Antibody recognition of a helical surface on a Microbacterium DUF3263 protein

The surface covered by this antibody Fv was a mostly helical stretch of a DUF3263 domain-containing protein from Microbacterium. It offered a tryptophan, methionines and other nonpolar side chains, together with an arginine and an accessible piece of backbone.

Target sequence: MPTVPDLFAFENSHPRHTSHKEALIFDELGLRPARYYQLLRHAVMSAEGWALDPMLCRRVLSREAA

Starting Fv: VH: QITLKESGPTLVKPTQTLTLTCTVSGFSLTIVMINWIRQPPGKALEWLGVIFPDDSTSYNAAFMSRLTITKDNSKNQVVLTMNNMDPVDTATYYCARLDLRSGIFALKYWGQGTLVTVSS VL: DIQMTQSPSSLSASVGDRVTITCKASQDISEYLAWYQQKPGKAPKLLIYDASNRATGVPDRFSGSGYGTDFTFTISSLQPEDIATYFCQQDNPLSFTFGQGTKLEIK

This is the structural model for those sequences.
């Protein structure tokens, strides 16, 4: 199970969803894309996520609001 | 249709524990944050703390030693507990909702506020 | 902690005047600043978020600008119903910090 720092490091390295990102989600994190985004959504809606990287949290949440 | 309402008004004596309940309707506590903010008479607003959808919390450092925020999602209730009250803690206390999914990270929905008086 | 300092503390102006209030953050907060209006005995009302975006239903005479540490709130033509205290807030959900407020009165 990737940690919040692991999810955020990966998201910062691959901010756009592409087929290449989907392959890396599996290869680097061992996750299907749907599970990755579920975990990412939970992390950006947590105190830990906001303490670690508030700019990423704002970016992810703003993208989903659009 | 979105509403928040603080319990009270409340009178407590110095050293007693304050317990306030924010009762919400029109949304689920599993998807929003609830903040507690207070305002001493004639003074600035002070943020006290927040509870996230996953029950994680963050507190203002000035209050964290005596402050606890909990919630019961099924009862639509968020509870503020503040120990060792002092007359300087006399203020109007508000709960306020933030839905992180909106992309707006400011406090749009507030309760009406409740007066807490701390005196002998 | 990020501290928010407003200027002026109070302000007296006439109906129709342009009113300007400033807010300074102790650290760079990008555009992540909100402005509120509070009338006596009422909860604060959100006017501006992300430094410059008006909340739904807020009249066009209210505007905001700024980035980083220095922010400005403007009422372009003061109306009688604008008597209130106005305050800024940096909007990090872990540690919201409010300015001390600016009390606005009509001459």
């Amino acid at each position: 199970m990737p940690t919040v720092p692991d999810l955020f490091a990966f998201e910062n390295s691959h901010p756009r969803h592409t087929s290449h990102k989907e392959a890396l989600i599996f290869d680097e994190l061992g996750l299907r894309p749907a599970r990755y985004y579920q975990l990412l959504r939970h992390a950006v809606m947590s105190a830990e996520g906001w303490a670690l990287d508030p700019m990423l949290c704002r970016r992810v949440l703003s993208r989903e609001a659009a | 249709q979105i509403t928040l309402k603080e319990s009270g008004p409340t009178l407590v004596k110095p050293t007693q524990t304050l317990t306030l309940t924010c009762t919400v309707s029109g949304f689920s506590l599993t998807i929003v944050m609830i903040n507690w903010i207070r305002q001493p008479p004639g003074k600035a607003l002070e943020w006290l703390g927040v509870i996230f959808p996953d029950d994680s919390t963050s507190y203002n450092a000035a209050f964290m030693s005596r402050l606890t925020i909990t919630k019961d999602n099924s009862k639509n209730q968020v509870v503020l507990t503040m120990n060792n009250m002092d007359p300087v803690d006399t203020a109007t206390y508000y709960c306020a909702r933030l839905d992180l999914r909106s992309g707006i990270f400011a406090l749009k929905y507030w309760g009406q506020g409740t007066l807490v008086t701390v005196s002998s | 902690d990020i501290q928010m300092t407003q200027s002026p503390s109070s302000l007296s102006a006439s109906v129709g005047d342009r009113v300007t209030i400033t807010c300074k953050a102790s650290q760079d907060i990008s555009e992540y600043l909100a402005w509120y209006q509070q009338k006596p005995g009422k909860a604060p009302k959100l006017l501006i978020y992300d430094a410059s975006n008006r909340a739904t239903g807020v009249p066009d005479r209210f505007s905001g600008s700024g980035y980083g540490t220095d922010f400005t709130f403007t009422i372009s033509s003061l109306q009688p119903e604008d008597i209130a205290t106005y305050f800024c807030q940096q909007d990090n959900p872990l540690s919201f910090t409010f300015g001390q407020g600016t009390k606005l009165e009509i001459k």

All structures and binding outcomes described here came from computation, and none was measured. Antibody residues carry the prefix HC (heavy chain) or LC (light chain) and are numbered sequentially along each chain; residues without a prefix belong to the target.

In the starting model, HC Phe52, HC Leu100 and HC Phe105 gathered around Trp50, HC Ser56 hydrogen-bonded to the Ala47 backbone, and LC Asp91 paired with Arg58. Each round was compared with the current lead, the best design up to that point.

Round 1 made the replacement LC N92L in CDR-L3, where the asparagine only grazed Trp50, Pro54 and Arg58. It was predicted to be beneficial and became the current lead. The leucine rested against Met55, while LC Pro93 lost contact with Trp50 and LC Leu94 with Ala47 and Ala51. A nonpolar partner for the methionine apparently outweighed those losses.

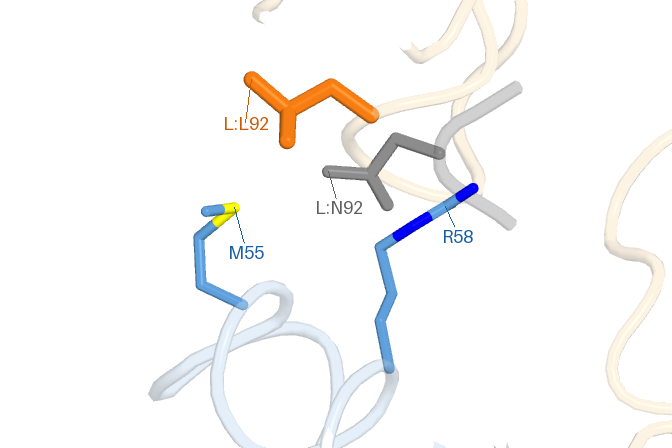
LC N92L beside Met55 and Arg58, with the old binder laid onto the new pose, the old side chain gray, the new one orange and target residues blue. Dashes in these pictures mark polar contacts in a single prediction; the text follows the consensus of the predictions, so the two can differ.

Round 2 tried HC D55S in CDR-H2, at an aspartate with no steady target contact. The change was predicted to be neutral and was not kept. Serine made no steady contact either, which probably explained why the charge mattered little.

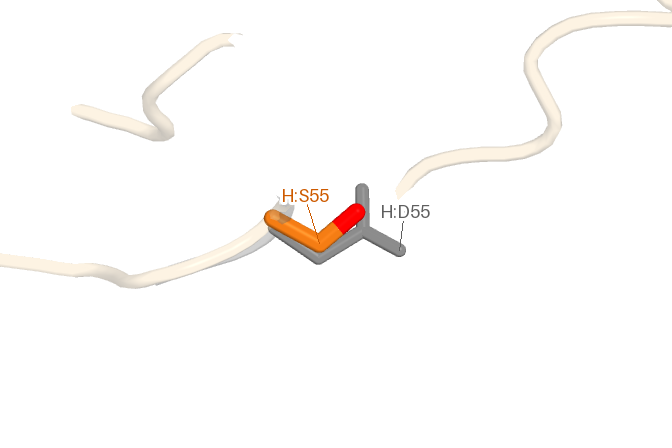
HC D55S, with no target residue near enough to draw.

Round 3 reversed a charge in CDR-H3 with HC K108D, at a lysine that lacked steady contact with the target. Predicted to be beneficial, it was carried forward. The aspartate also stayed off the target, but contacts were gained between HC Met33 and Trp50, HC Pro53 and Met45, and HC Asp54 and Ser46. An indirect effect on loop position or overall charge was plausible, though the contacts did not establish the cause.

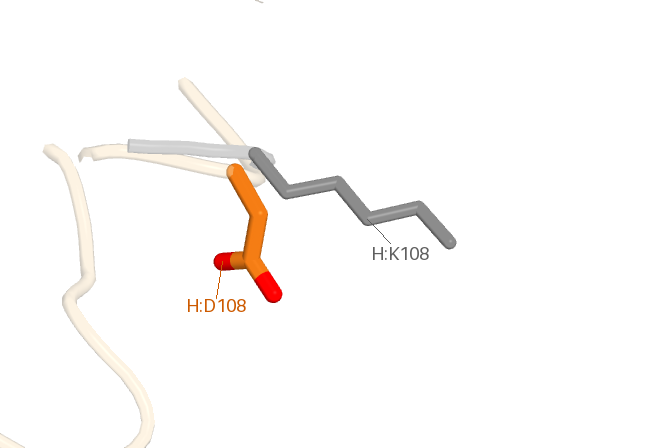
HC K108D, with no target residue within drawing range.

Round 4 combined HC M33L in CDR-H1 with HC L100M in CDR-H3. The old methionine touched Trp50, and the old leucine lay against Met45, Trp50 and Leu61. The pair was predicted to be strongly deleterious and was dropped. HC Met100 kept the same partners, whereas HC Leu33 had no steady contact. The shorter, branched leucine may have failed to reach Trp50, but neither replacement was tested alone.

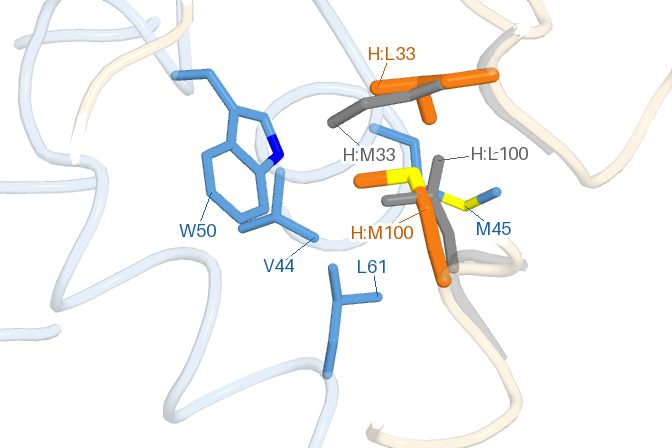
HC L100M and HC M33L with Val44, Met45, Trp50 and Leu61.

Round 5 paired HC P53V in CDR-H2 with LC D91W in CDR-L3. The proline touched Met45, while the aspartate held Arg58 through a salt bridge and a backbone hydrogen bond. This variant was predicted to be deleterious, so the current lead stood. Valine only brushed Met45; tryptophan kept the backbone bond without the salt bridge, and LC Phe96 gained contact with Trp50. Looser packing at Met45 or the exchange of a charged group for a bulky ring could have been responsible.

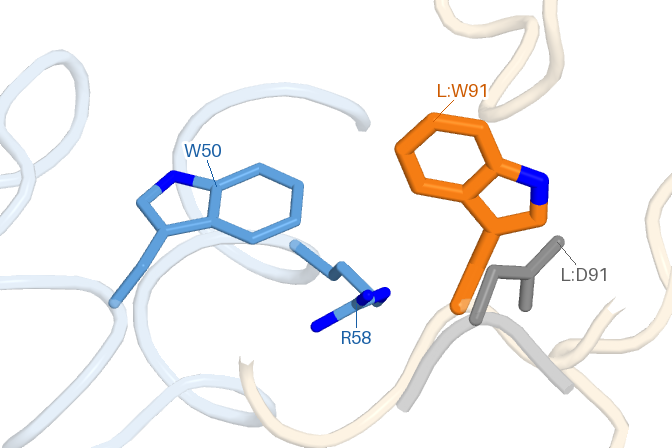
LC D91W with Trp50 and Arg58.

Round 6 introduced HC L98V and HC R101T in CDR-H3. The leucine had no steady target contact, and the arginine by then only skimmed Ala65. Together they were predicted to be beneficial, and both entered the current lead. Valine remained off the target, while threonine lightly touched Arg41 and Ala65. Such faint contacts did not explain the gain. Removing a positive charge near Arg41 may have helped, but its share could not be separated from that of the valine.

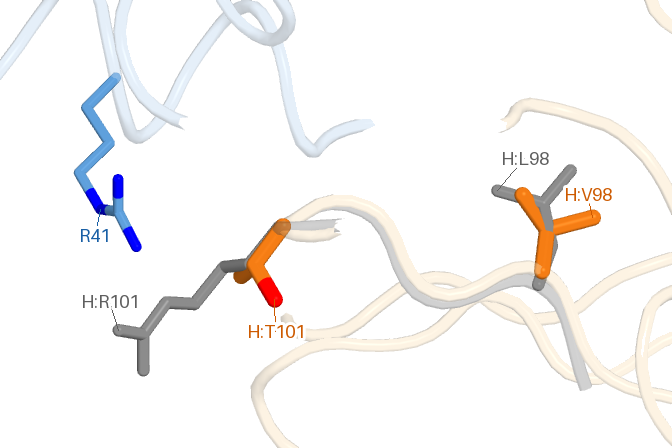
HC R101T and HC L98V with Arg41.

Round 7 applied LC D91N to the aspartate that formed the salt bridge and backbone bond with Arg58. The replacement was predicted to be neutral, and aspartate stayed. Asparagine preserved the backbone bond and exchanged the salt bridge for a hydrogen bond, while LC Phe96 reached Trp50. An uncharged polar partner therefore seemed sufficient for Arg58, making charge loss alone an unlikely explanation for round 5.

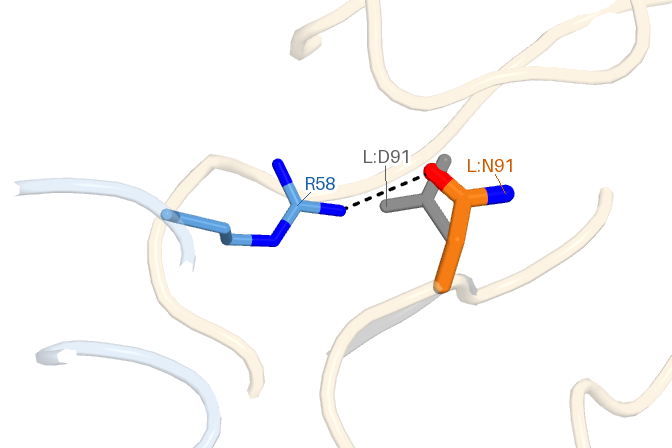
LC D91N with Arg58.

Round 8 joined HC S58A in CDR-H2 to LC L94F in CDR-L3. The serine had no steady partner, and the leucine touched Trp50. Predicted to be neutral, the pair was set aside. Alanine stayed clear of the target, while phenylalanine met both Trp50 and Ala51. There appeared to be room for a ring, with no net advantage in this combination.

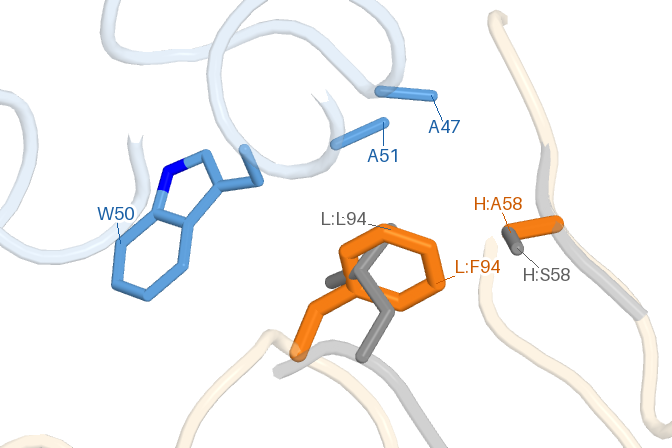
LC L94F and HC S58A with Ala47, Trp50 and Ala51.

In round 9, LC Y32F removed the hydroxyl from a CDR-L1 tyrosine lying against Met55 and Arg58. This was predicted to be neutral and left the current lead unchanged. Phenylalanine kept the same neighbors, suggesting that the ring supplied the useful contact.

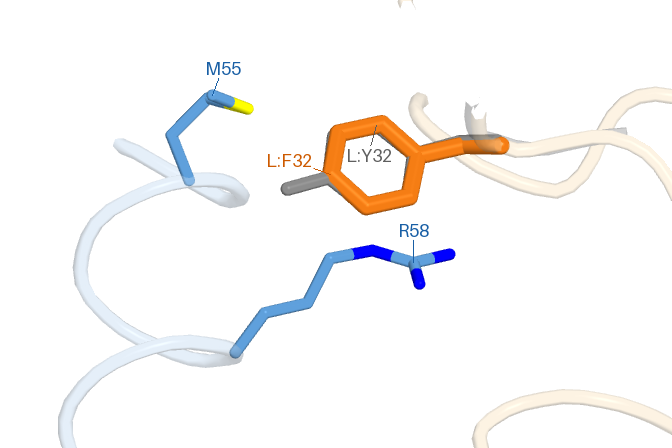
LC Y32F with Met55 and Arg58.

Round 10 brought together HC M33Y and HC P53I, at residues that touched Trp50 and Met45, respectively. The combination was predicted to be strongly deleterious and was discarded. Tyrosine pressed against Met45 and Trp50, hydrogen-bonding to Trp50 and the Met45 backbone, while isoleucine scarcely reached Met45. Elsewhere, packing was lost between HC Phe52 and Met45, HC Ser56 and Ala47, and HC Leu100 and Leu61. The larger side chains may have displaced their neighbors at a cost that new hydrogen bonds could not repay.

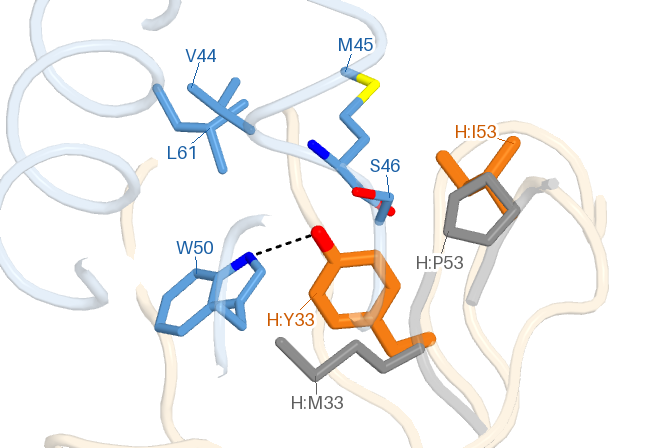
HC M33Y and HC P53I with Val44, Met45, Ser46, Trp50 and Leu61.

Round 11 tested HC D54F in CDR-H2, where the aspartate lay against His42 and Ser46. It was predicted to be neutral and was not adopted. Phenylalanine touched His42 and Met45, and HC Ser56 lost its packing with Ala47. The new nonpolar contact may simply have balanced those given up.

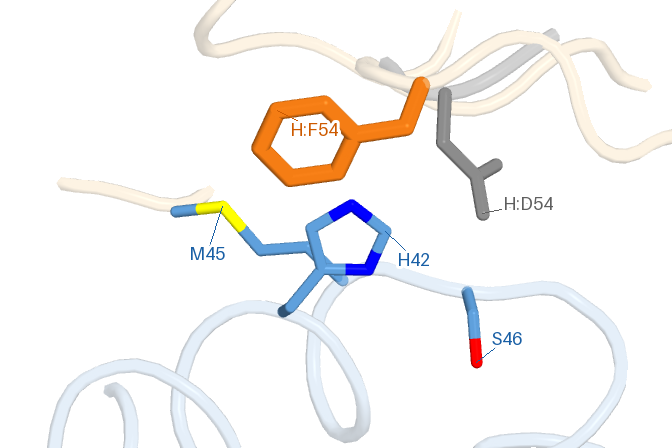
HC D54F with His42, Met45 and Ser46.

Round 12 made HC P53F alone, replacing the proline that rested on Met45. The change was predicted to be deleterious, and proline was retained. Phenylalanine reached His42 as well as Met45, but HC Asp54 lost Ser46. Proline's compact, constrained ring probably helped shape CDR-H2, an inference also consistent with the variants containing valine and isoleucine there.

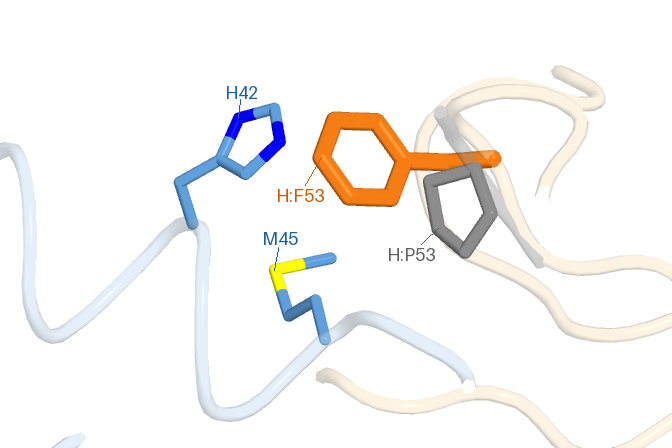
HC P53F with His42 and Met45.

Round 13 placed HC T57Y at a CDR-H2 threonine in only glancing contact with Ala47. The larger residue was predicted to be neutral and was not kept. Tyrosine touched Ala47 just as lightly, so its ring probably lay mostly outside the interface.

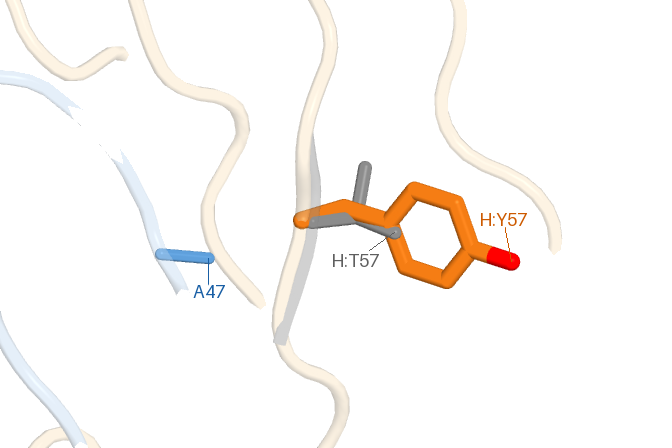
HC T57Y with Ala47.

Round 14 coupled HC T57K with LC L92Y. The threonine grazed Ala47, and the leucine now covered Pro54 and Met55. This pair was predicted to be neutral, leaving the current lead in place. Lysine remained marginal at Ala47, while tyrosine kept Met55 but not Pro54. An aromatic ring seemed able to stand in for leucine against the methionine.

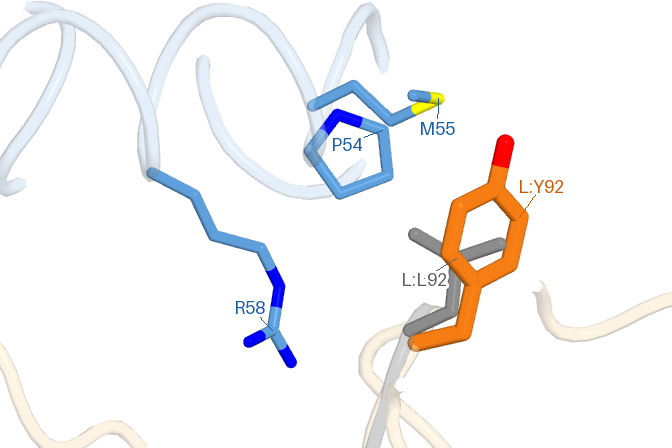
LC L92Y with Pro54, Met55 and Arg58.

Round 15 altered CDR-H2 with HC F52D and HC D54N. The phenylalanine spanned Met45, Ser46, Ala47 and Trp50, and the aspartate touched His42 and Ser46. The variant was predicted to be deleterious and was dropped. HC Asp52 kept Ser46 and Ala47 and hydrogen-bonded to the Ala47 backbone, but lost Met45 and Trp50. HC Asn54 hydrogen-bonded to His42, HC Met33 gained Ser46, and HC Ser56 lost both its bond and its packing with Ala47. Since HC position 54 had tolerated a larger change, loss of the aromatic ring was the likelier cause, although it was not isolated.

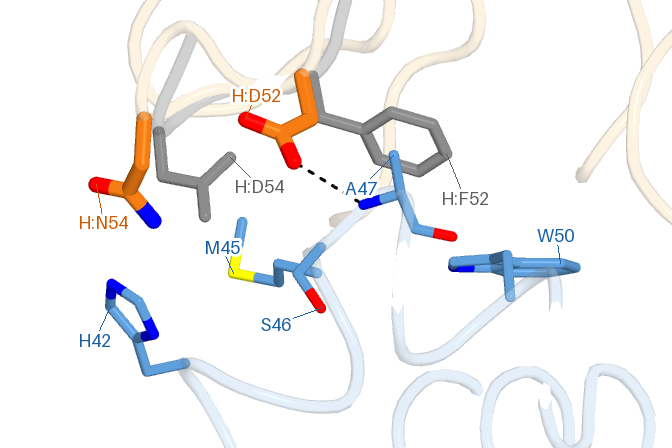
HC F52D and HC D54N with His42, Met45, Ser46, Ala47 and Trp50.

In round 16, HC F52Y added a hydroxyl to the ring covering Met45, Ser46, Ala47 and Trp50. It was predicted to be neutral, and phenylalanine stayed. Tyrosine preserved all those contacts, and LC Pro93 gained Pro54. A ring of similar size apparently served equally well.

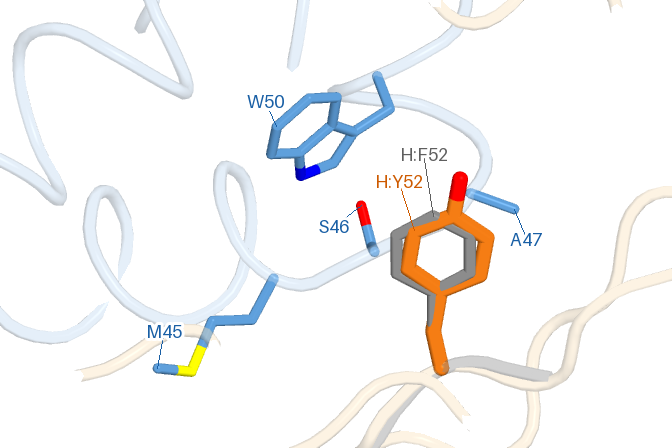
HC F52Y with Met45, Ser46, Ala47 and Trp50.

Round 17 tried LC L94Y at the leucine beside Trp50. Predicted to be neutral, it was not carried forward. Tyrosine touched Ala51 instead of Trp50, suggesting, as phenylalanine had, that this position could accommodate large side chains in more than one way.

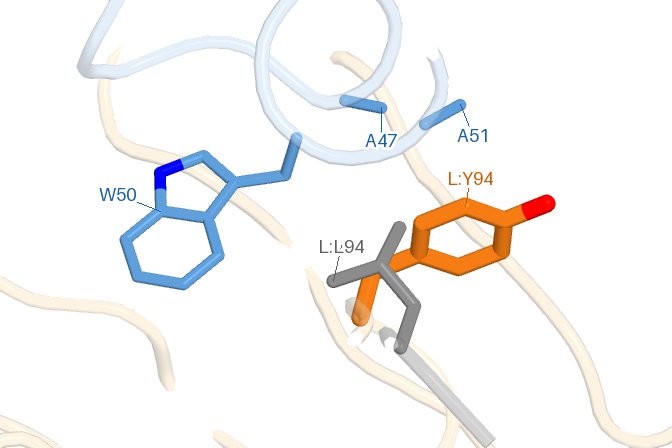
LC L94Y with Ala47, Trp50 and Ala51.

In round 18, HC F52W enlarged the ring lying across Met45, Ser46, Ala47 and Trp50. The replacement was predicted to be deleterious and was not kept. Tryptophan retained those partners, but HC Met33 lost Trp50 and HC Ser56 lost its packing with Ala47. The indole probably crowded neighbors that phenylalanine and tyrosine left in place.

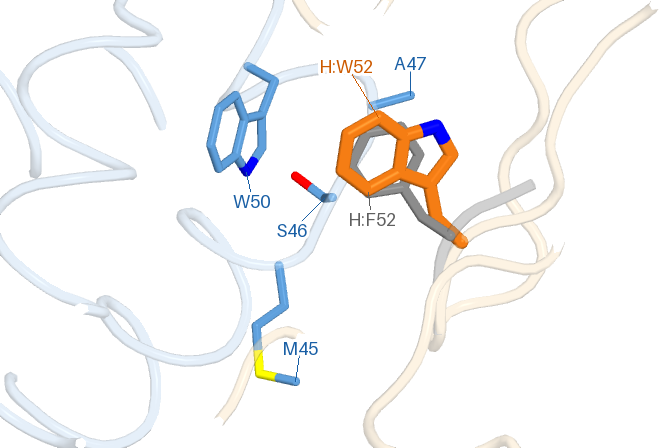
HC F52W with Met45, Ser46, Ala47 and Trp50.

The best design overall was the lead from round 6, carrying LC N92L, HC K108D, HC L98V and HC R101T. Together these were predicted to be strongly beneficial relative to the start, and the interface was modelled with confidence.

Final Fv: VH: QITLKESGPTLVKPTQTLTLTCTVSGFSLTIVMINWIRQPPGKALEWLGVIFPDDSTSYNAAFMSRLTITKDNSKNQVVLTMNNMDPVDTATYYCARVDLTSGIFALDYWGQGTLVTVSS VL: DIQMTQSPSSLSASVGDRVTITCKASQDISEYLAWYQQKPGKAPKLLIYDASNRATGVPDRFSGSGYGTDFTFTISSLQPEDIATYFCQQDLPLSFTFGQGTKLEIK

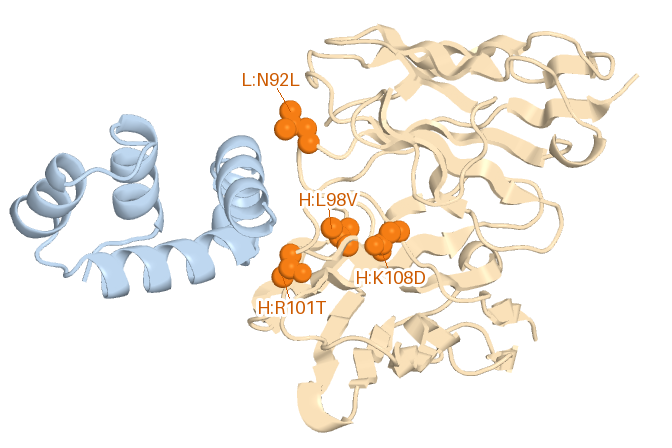
The whole final complex, with the target pale blue, the binder pale orange and side chains that differ from the start as orange spheres.

For this target, the predictions favored closely fitted nonpolar cover over Met45, Trp50 and Leu61. That came from phenylalanine or tyrosine at HC position 52, supported by HC Met33, HC Pro53, HC Leu100 and the unvaried HC Phe105, with HC Ser56 bonding to the Ala47 backbone. Around Met55 and Arg58 they favored an aromatic ring at LC position 32, leucine or possibly tyrosine at LC position 92, and aspartate or asparagine at LC position 91. Outside the main contacts they preferred HC Asp108 and the pair HC Val98 and HC Thr101, changes that made CDR-H3 less positive. HC positions 54, 55, 57 and 58 and LC position 94 tolerated the replacements tried without gain.

The predictions argued against tryptophan at HC position 52 and phenylalanine at HC position 53. Less certainly, because the evidence came from pairs, they also disfavored aspartate at HC position 52, branched residues at HC position 53, replacing HC Met33 or HC Leu100, and tryptophan at LC position 91. Above all, they favored preserving the fit around Met45 and Trp50 over adding bulk or hydrogen bonds there.